Scientist: The target is a GIY-YIG nuclease family protein from Methylothermaceae: MLTDQPGTYVLWLRCAIQGERPIGKLGTLHLQPGYYAYVGSAFGPGGLRARIQHHLRTPKRPHWHIDYLREVTIAQEIWFIHGDRCMEHRWAGRLAQLPEVRIPLAGFGSSDCRCPAHLFHCKSVLQPFPDPGLQRFRT

The starting binder is a nanobody: QVQLVESGGGLVQVGGSLRLSCVVSGSVLSLDLMGWYRQAPGKRREMVADIFRSGTTKYAGSVKGRFTISRDNAKKTSYLQMNNVKPEDTGVYYCRLETLREYWGQGTQVTVSS

Predicted structure:
């Protein structure tokens, strides 16, 4: 269950279109059908609940890289883990090494991180990581 | 509890026009994909039109150029403008919302008379 405690998440977005999408000043994302996985963490006020609700709500203007993608995708499910230890780099690294996963636009969501990317694409939602305490939020 | 309520269905003559509305009520986190589907007697439910939050649309080939989907995010409403209707457009029209799960309305009947 999502709470206001800190933690790490993967937001899975279904994409049913093909095309190009400008992502602020970062560049152009070449949309492909399938699923996008966005890895992030929430250690500020309101924790995981507030951060995930923010990504799901539609802002009047895009501020984050993910806001541009959310306008043309459908939230599918969310993996999360509560805890004081940030798993963001570990989870992004694990996704980056999987053969079925692509990095569609370098630097997406990673301005403060030396990770190659925090956005990934694949043909299906993957099996959740085996990390203890990982939970899935679906309706 | 999320509810989708269609309105605007009814009887329309061939070549005429009709506008369907769908209002989303209740606590929903986002309105990612709103759409309209239809089902004629004895047939499977089929997609008519979809619209993303960006305003990007997709249409079934059979309605392209005749039907227009739009949305008003502030009113949590989607619209299906049906122009130049044909007898094959007859059926029950369902509003759909997809975000984390699917939500469906109860449907509204559209009958095209010749």

Where does it sit?

Colleague: Its three binding loops surround the target's strand at Ile74 and Ala75. CDR1 also reaches target Leu56 and Arg70, CDR2 meets Glu71 and Val72, and CDR3 touches Arg14 and the C-terminal end. Numbering is sequential along each chain. All structures and binding effects here are predictions; none of these nanobodies has been made or assayed.

Scientist: What happens with glutamate in place of the binder's Phe52, which rests against target Ile17, Val72 and Ile74?

Colleague: The variant ranks far lower than the start, which remains the incumbent, our best design so far. No reliable pose emerges, probably because a charge suits that hydrophobic patch badly.

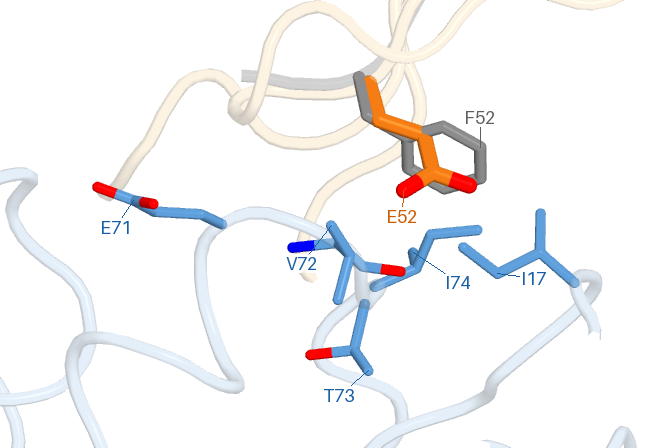
Glutamate (orange) in place of Phe52 (gray), overlaid on the incumbent's pose, with target Ile17, Val72 and Ile74 in blue. In every panel, a dashed line is a polar contact in that particular model; some don't hold up in repeat predictions, and the text doesn't count them.

Scientist: And valine in place of Ser54? The serine touches target Glu71, and their backbones share a hydrogen bond.

Colleague: That is a poorer predicted binder. Valine still touches Glu71, but the bond disappears and binder residues 52 and 53 lose contacts. Its branching may distort CDR2.

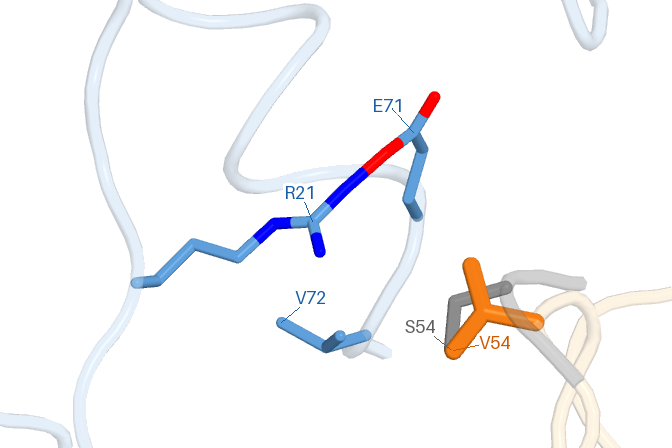
Valine in place of Ser54, beside target Glu71 and Val72.

Scientist: Binder Arg53 hydrogen-bonds to target Thr58 and the Leu56 backbone, and lies against Thr58, Glu71 and the similarly charged Arg70. How does serine in place of Arg53 fare?

Colleague: It ranks lower. Serine bonds to the Glu71 backbone, apparently too little to replace the long side chain's packing.

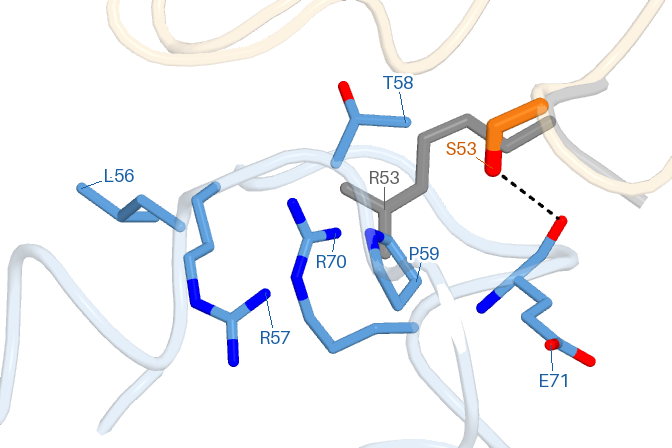
Serine in place of Arg53, with target Thr58, Arg70 and Glu71.

Scientist: Suppose we combine tyrosine in place of Leu33, glutamine in place of Ser54 and aspartate in place of Glu98. Leu33 and Glu98 touch target Ile74, Ser54 meets Glu71, and Glu98 forms a salt bridge with Arg14.

Colleague: Together they are predicted to destabilize the complex greatly, leaving no dependable pose. Tyrosine might crowd Ile74, but the mutations cannot be judged separately here.

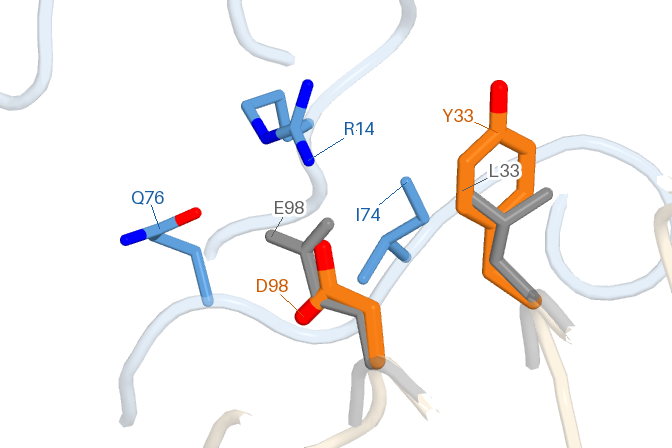
Tyrosine in place of Leu33 and aspartate in place of Glu98, overlaid on the incumbent's pose near target Arg14 and Ile74.

Scientist: What about tyrosine in place of Asp32, leucine in place of Thr56 and serine in place of Arg101? Asp32 pairs with target Arg70, touches Ile74 and bonds to the Ala75 backbone. Thr56 grazes target Val72, and Arg101 leans on Thr139.

Colleague: This is a far poorer predicted binder, and its placement is uncertain. Losing the aspartate's salt bridge is a plausible cause, though the other mutations may contribute.

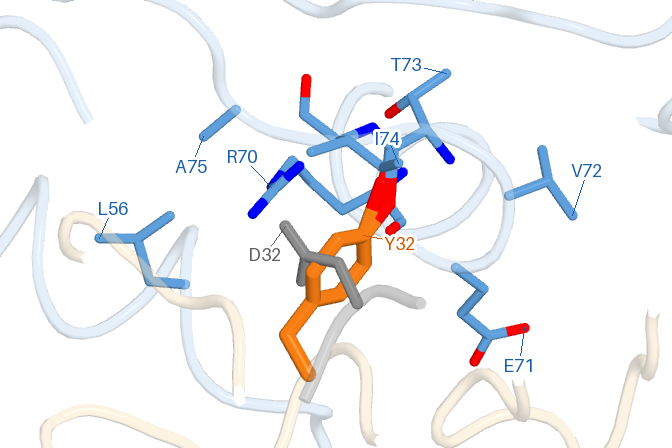
Tyrosine in place of Asp32, with target Arg70, Ile74 and Ala75.

Scientist: And valine in place of Arg53, the residue lying along target Thr58, Arg70 and Glu71?

Colleague: It ranks higher and becomes the incumbent. Valine gives up the hydrogen bonds but, unlike serine, stays packed against Thr58 and Glu71. Keeping that contact without a positive charge near Arg70 may explain the gain.

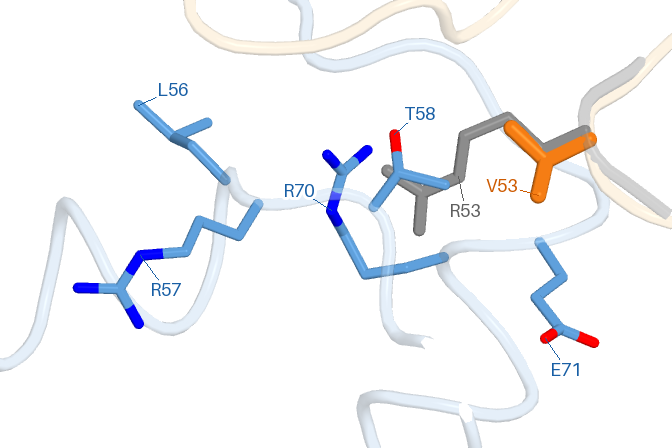
Valine in place of Arg53, among target Thr58, Arg70 and Glu71.

Scientist: With Val53 kept, what does glycine in place of Arg101 do? The arginine contacts target Thr139.

Colleague: It is predicted to destabilize the complex. Glycine only brushes target Gln76 and Thr139. Binder Leu100 gains hydrogen bonds to Thr139, but CDR2 loses its Ile17 contact and its backbone bond to Glu71, so one loop may settle at another's expense.

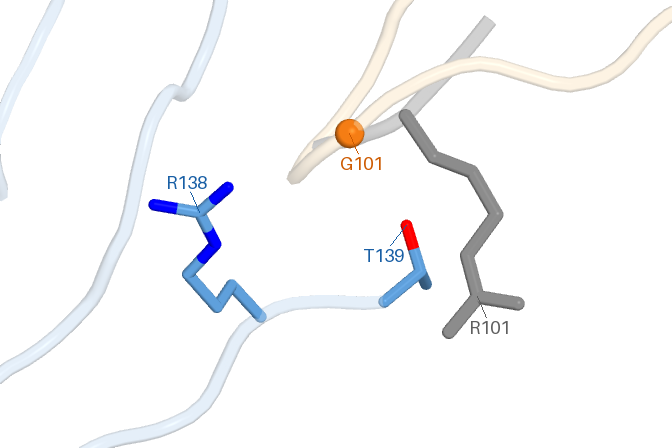
Glycine in place of Arg101, near target Arg138 and Thr139.

Scientist: Consider isoleucine in place of Leu100. The leucine shares a backbone hydrogen bond with target Ala75 and nestles against Ala75, Gln76, Phe137 and Thr139.

Colleague: That variant ranks lower. Isoleucine keeps Phe137 and Thr139, bonding to the latter through its backbone, but loses Ala75 and Gln76. Branching nearer the backbone may push it off the strand.

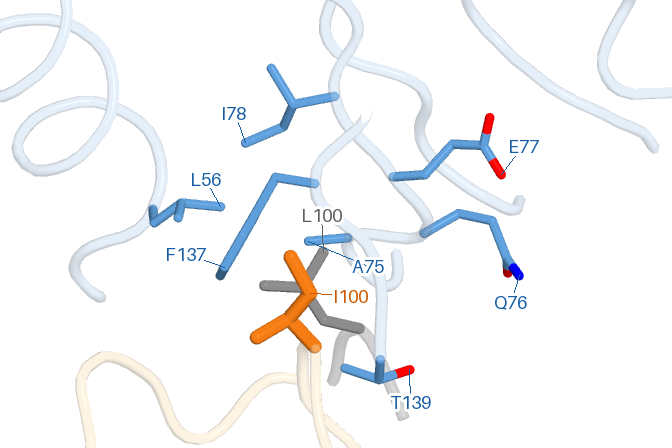
Isoleucine in place of Leu100, with target Ala75, Gln76, Phe137 and Thr139.

Scientist: How about arginine in place of Ser30, which in the incumbent only skims target Leu56, Thr58 and Arg70?

Colleague: The result is a much poorer predicted binder. Arginine reaches Leu56, Arg57 and Arg70, bonding to the backbones of both target arginines, while binder Leu29 loses target Phe137. Repulsion from Arg70 probably helps outweigh the added contacts.

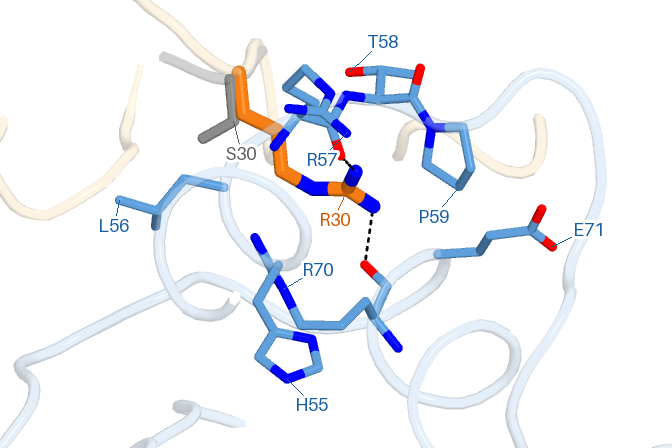
Arginine in place of Ser30, beside target Leu56, Arg57 and Arg70.

Scientist: What does aspartate in place of Glu98 do alone? The glutamate pairs with target Arg14 and touches Ile74.

Colleague: It ranks lower. Both interactions survive, so the contacts do not explain the drop.

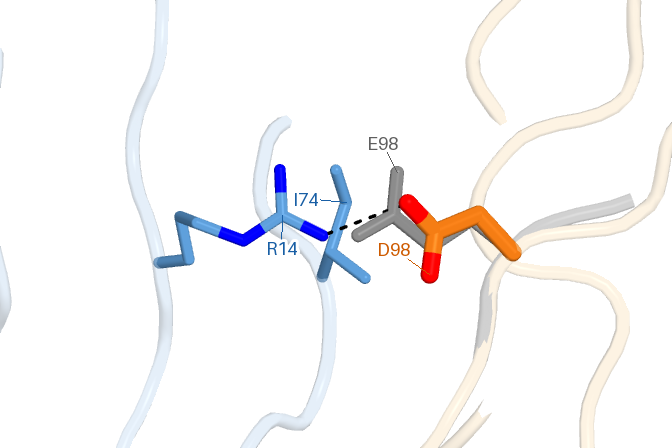
Aspartate in place of Glu98, with target Arg14 and Ile74.

Scientist: And asparagine in place of Val53, which sits against target Thr58 and Glu71?

Colleague: The mutation is predicted to destabilize the complex severely. Asparagine touches and hydrogen-bonds to Thr58 but leaves Glu71. As with serine, a polar bond seems a poor exchange for packing.

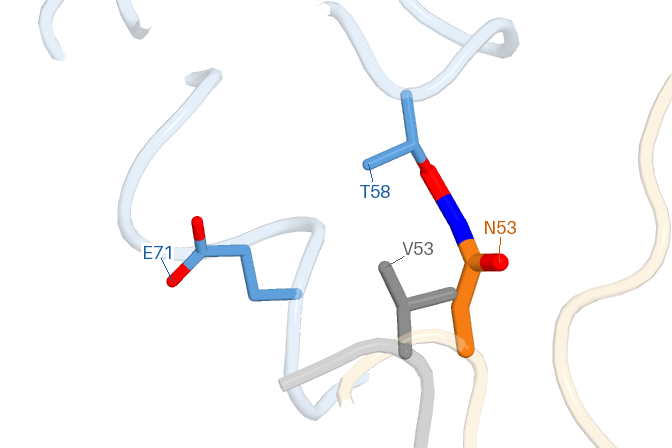
Asparagine in place of Val53, near target Thr58 and Glu71.

Scientist: Take glutamate in place of Asp32, the partner of target Arg70, Ile74 and Ala75.

Colleague: It ranks far lower, with no convincing pose. The charge is unchanged, which suggests that this spot needs aspartate's shorter reach.

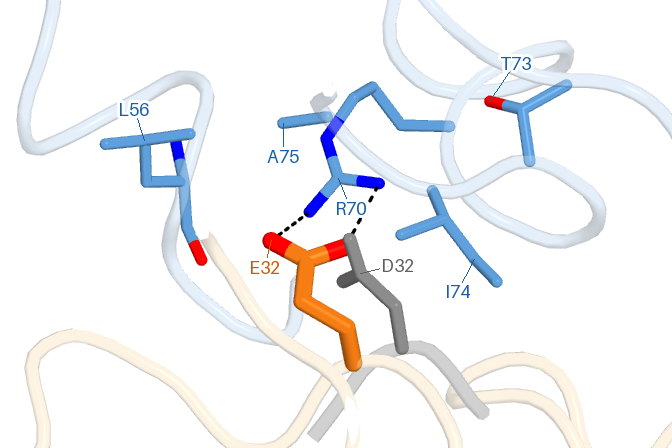
Glutamate in place of Asp32, beside target Arg70, Ile74 and Ala75.

Scientist: What about lysine in place of Phe52, on the target's Ile17, Val72 and Ile74?

Colleague: That makes a far poorer predicted binder, which cannot be placed reliably. Since glutamate fares similarly, the patch seems to reject either charge.

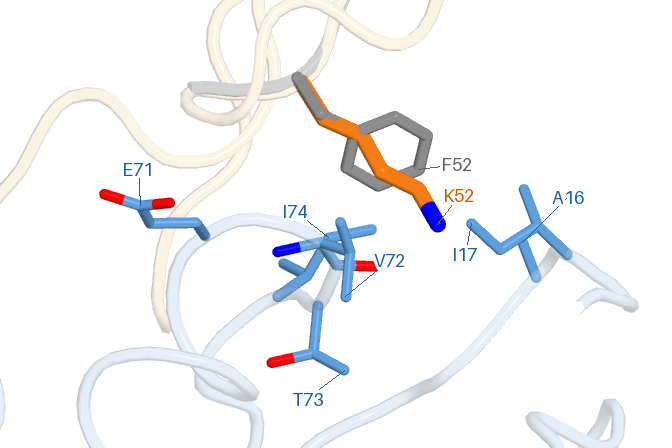
Lysine in place of Phe52, overlaid on the incumbent's pose by target Ile17, Val72 and Ile74.

Scientist: And valine in place of Leu29, which spans target Leu56 and Phe137?

Colleague: The variant ranks lower. Valine keeps only Leu56, presumably being too short to reach both.

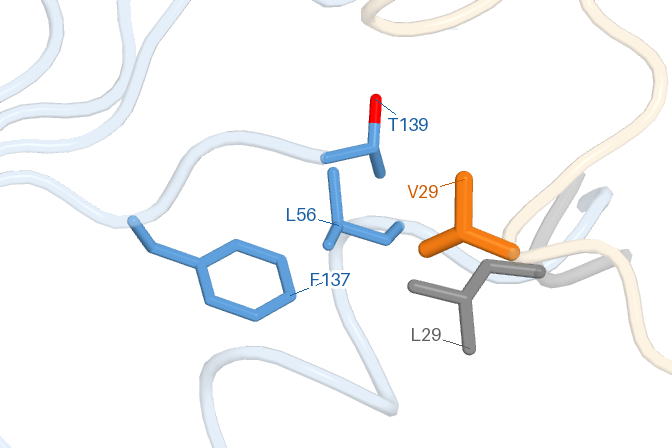
Valine in place of Leu29, with target Leu56 and Phe137.

Scientist: How does leucine in place of Phe52 fare, where the ring covers target Ile17, Val72 and Ile74?

Colleague: It is a better predicted binder, so Leu52 joins Val53 in the incumbent. Leucine keeps Val72 and Ile74 but loses Ile17. A smaller hydrophobic group may fit more comfortably, though the contacts alone do not show why.

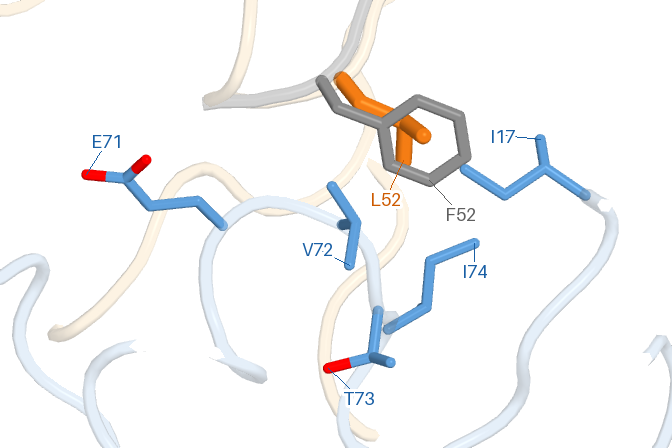
Leucine in place of Phe52, near target Ile17, Val72 and Ile74.

Scientist: What happens with tryptophan in place of Glu98, which meets target Arg14 and Ile74?

Colleague: It is predicted to destabilize the complex greatly. Tryptophan still touches Ile74 but cannot form the salt bridge with Arg14, a likely reason it costs more than aspartate does.

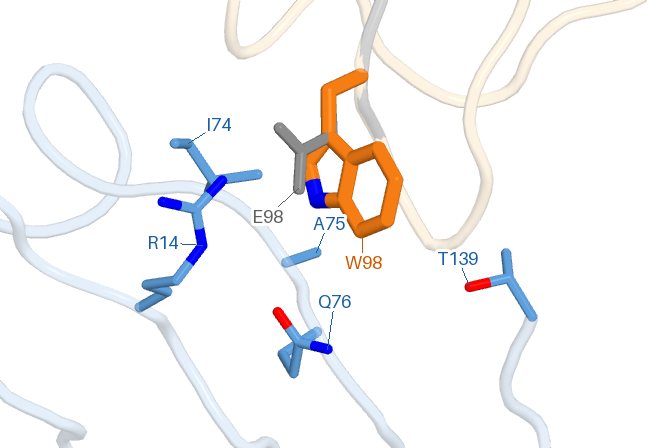
Tryptophan in place of Glu98, among target Arg14, Ile74 and Gln76.

Scientist: Suppose we combine leucine in place of Met34, arginine in place of Val53 and glycine in place of Arg101. Met34 has no consistent target contact, Val53 touches target Thr58 and Glu71, and Arg101 touches Thr139.

Colleague: The combination ranks higher, and all three enter the incumbent. Leu34 makes no lasting contact, Arg53 regains its original ones, and Gly101 grazes the target. Binder Ser30 now rests on target Leu56, while Leu100 gains target Glu77 and a backbone bond with Thr139. Arg53 and Gly101 are each disfavored in the earlier comparisons, so context seems to matter, perhaps through Leu34 or Leu52. No single mutation can take the credit.

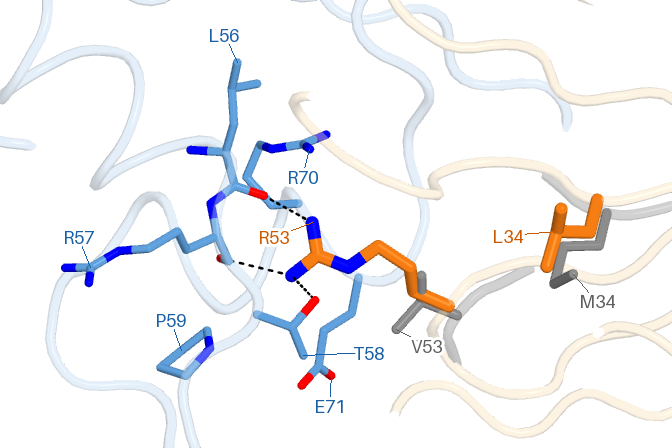
Arginine in place of Val53 and leucine in place of Met34, with target Leu56, Thr58, Arg70 and Glu71.

Scientist: And glutamine in place of Asp32, which still engages target Arg70, Ile74 and Ala75?

Colleague: It is a much poorer predicted binder, without a trustworthy pose. Being longer and neutral, glutamine probably sacrifices both the fit and the salt bridge.

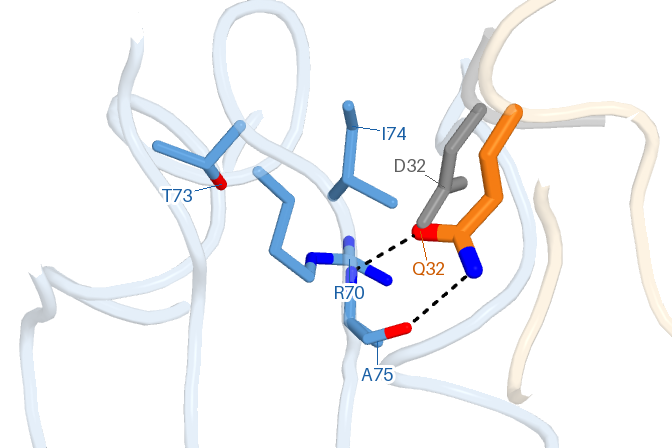
Glutamine in place of Asp32, near target Arg70, Ile74 and Ala75.

Scientist: Which design is best overall?

Colleague: The incumbent with leucine in place of Met34, leucine in place of Phe52 and glycine in place of Arg101. It ranks far higher than the start, and its interface is predicted with confidence: QVQLVESGGGLVQVGGSLRLSCVVSGSVLSLDLLGWYRQAPGKRREMVADILRSGTTKYAGSVKGRFTISRDNAKKTSYLQMNNVKPEDTGVYYCRLETLGEYWGQGTQVTVSS

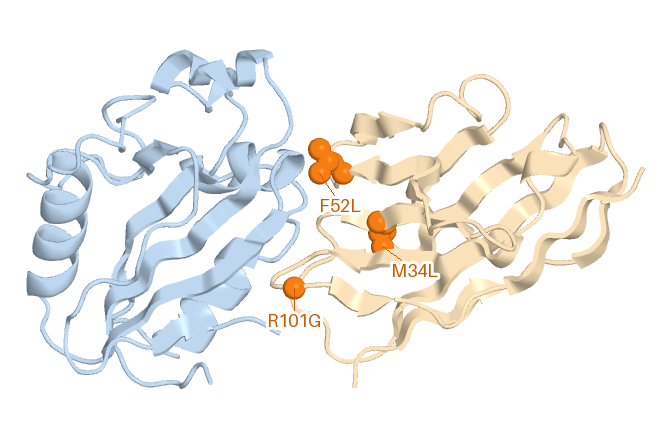
The final complex, with the target pale blue, the binder pale orange and the mutations at 34, 52 and 101 as orange spheres.

Scientist: So what does this target want from a binder?

Colleague: The predictions favor hydrophobic cover over target Val72 and Ile74, with leucine preferred at binder position 52, and two acids of particular lengths: Asp32 for target Arg70, and Glu98 for target Arg14. They prefer leucine to a beta-branched replacement at 29, which spans target Leu56 and Phe137, and at 100, whose backbone bonds to target Ala75. They also favor keeping Ser54 and its backbone bond to target Glu71.

Binder position 53 does best when it packs against both target Thr58 and Glu71, as valine or arginine depending on context. Glycine at 101 is favored only alongside other mutations. The predictions argue against a charge at 52, arginine at 30, small polar residues at 53 and every replacement tried for Asp32 or Glu98, even those that keep the charge.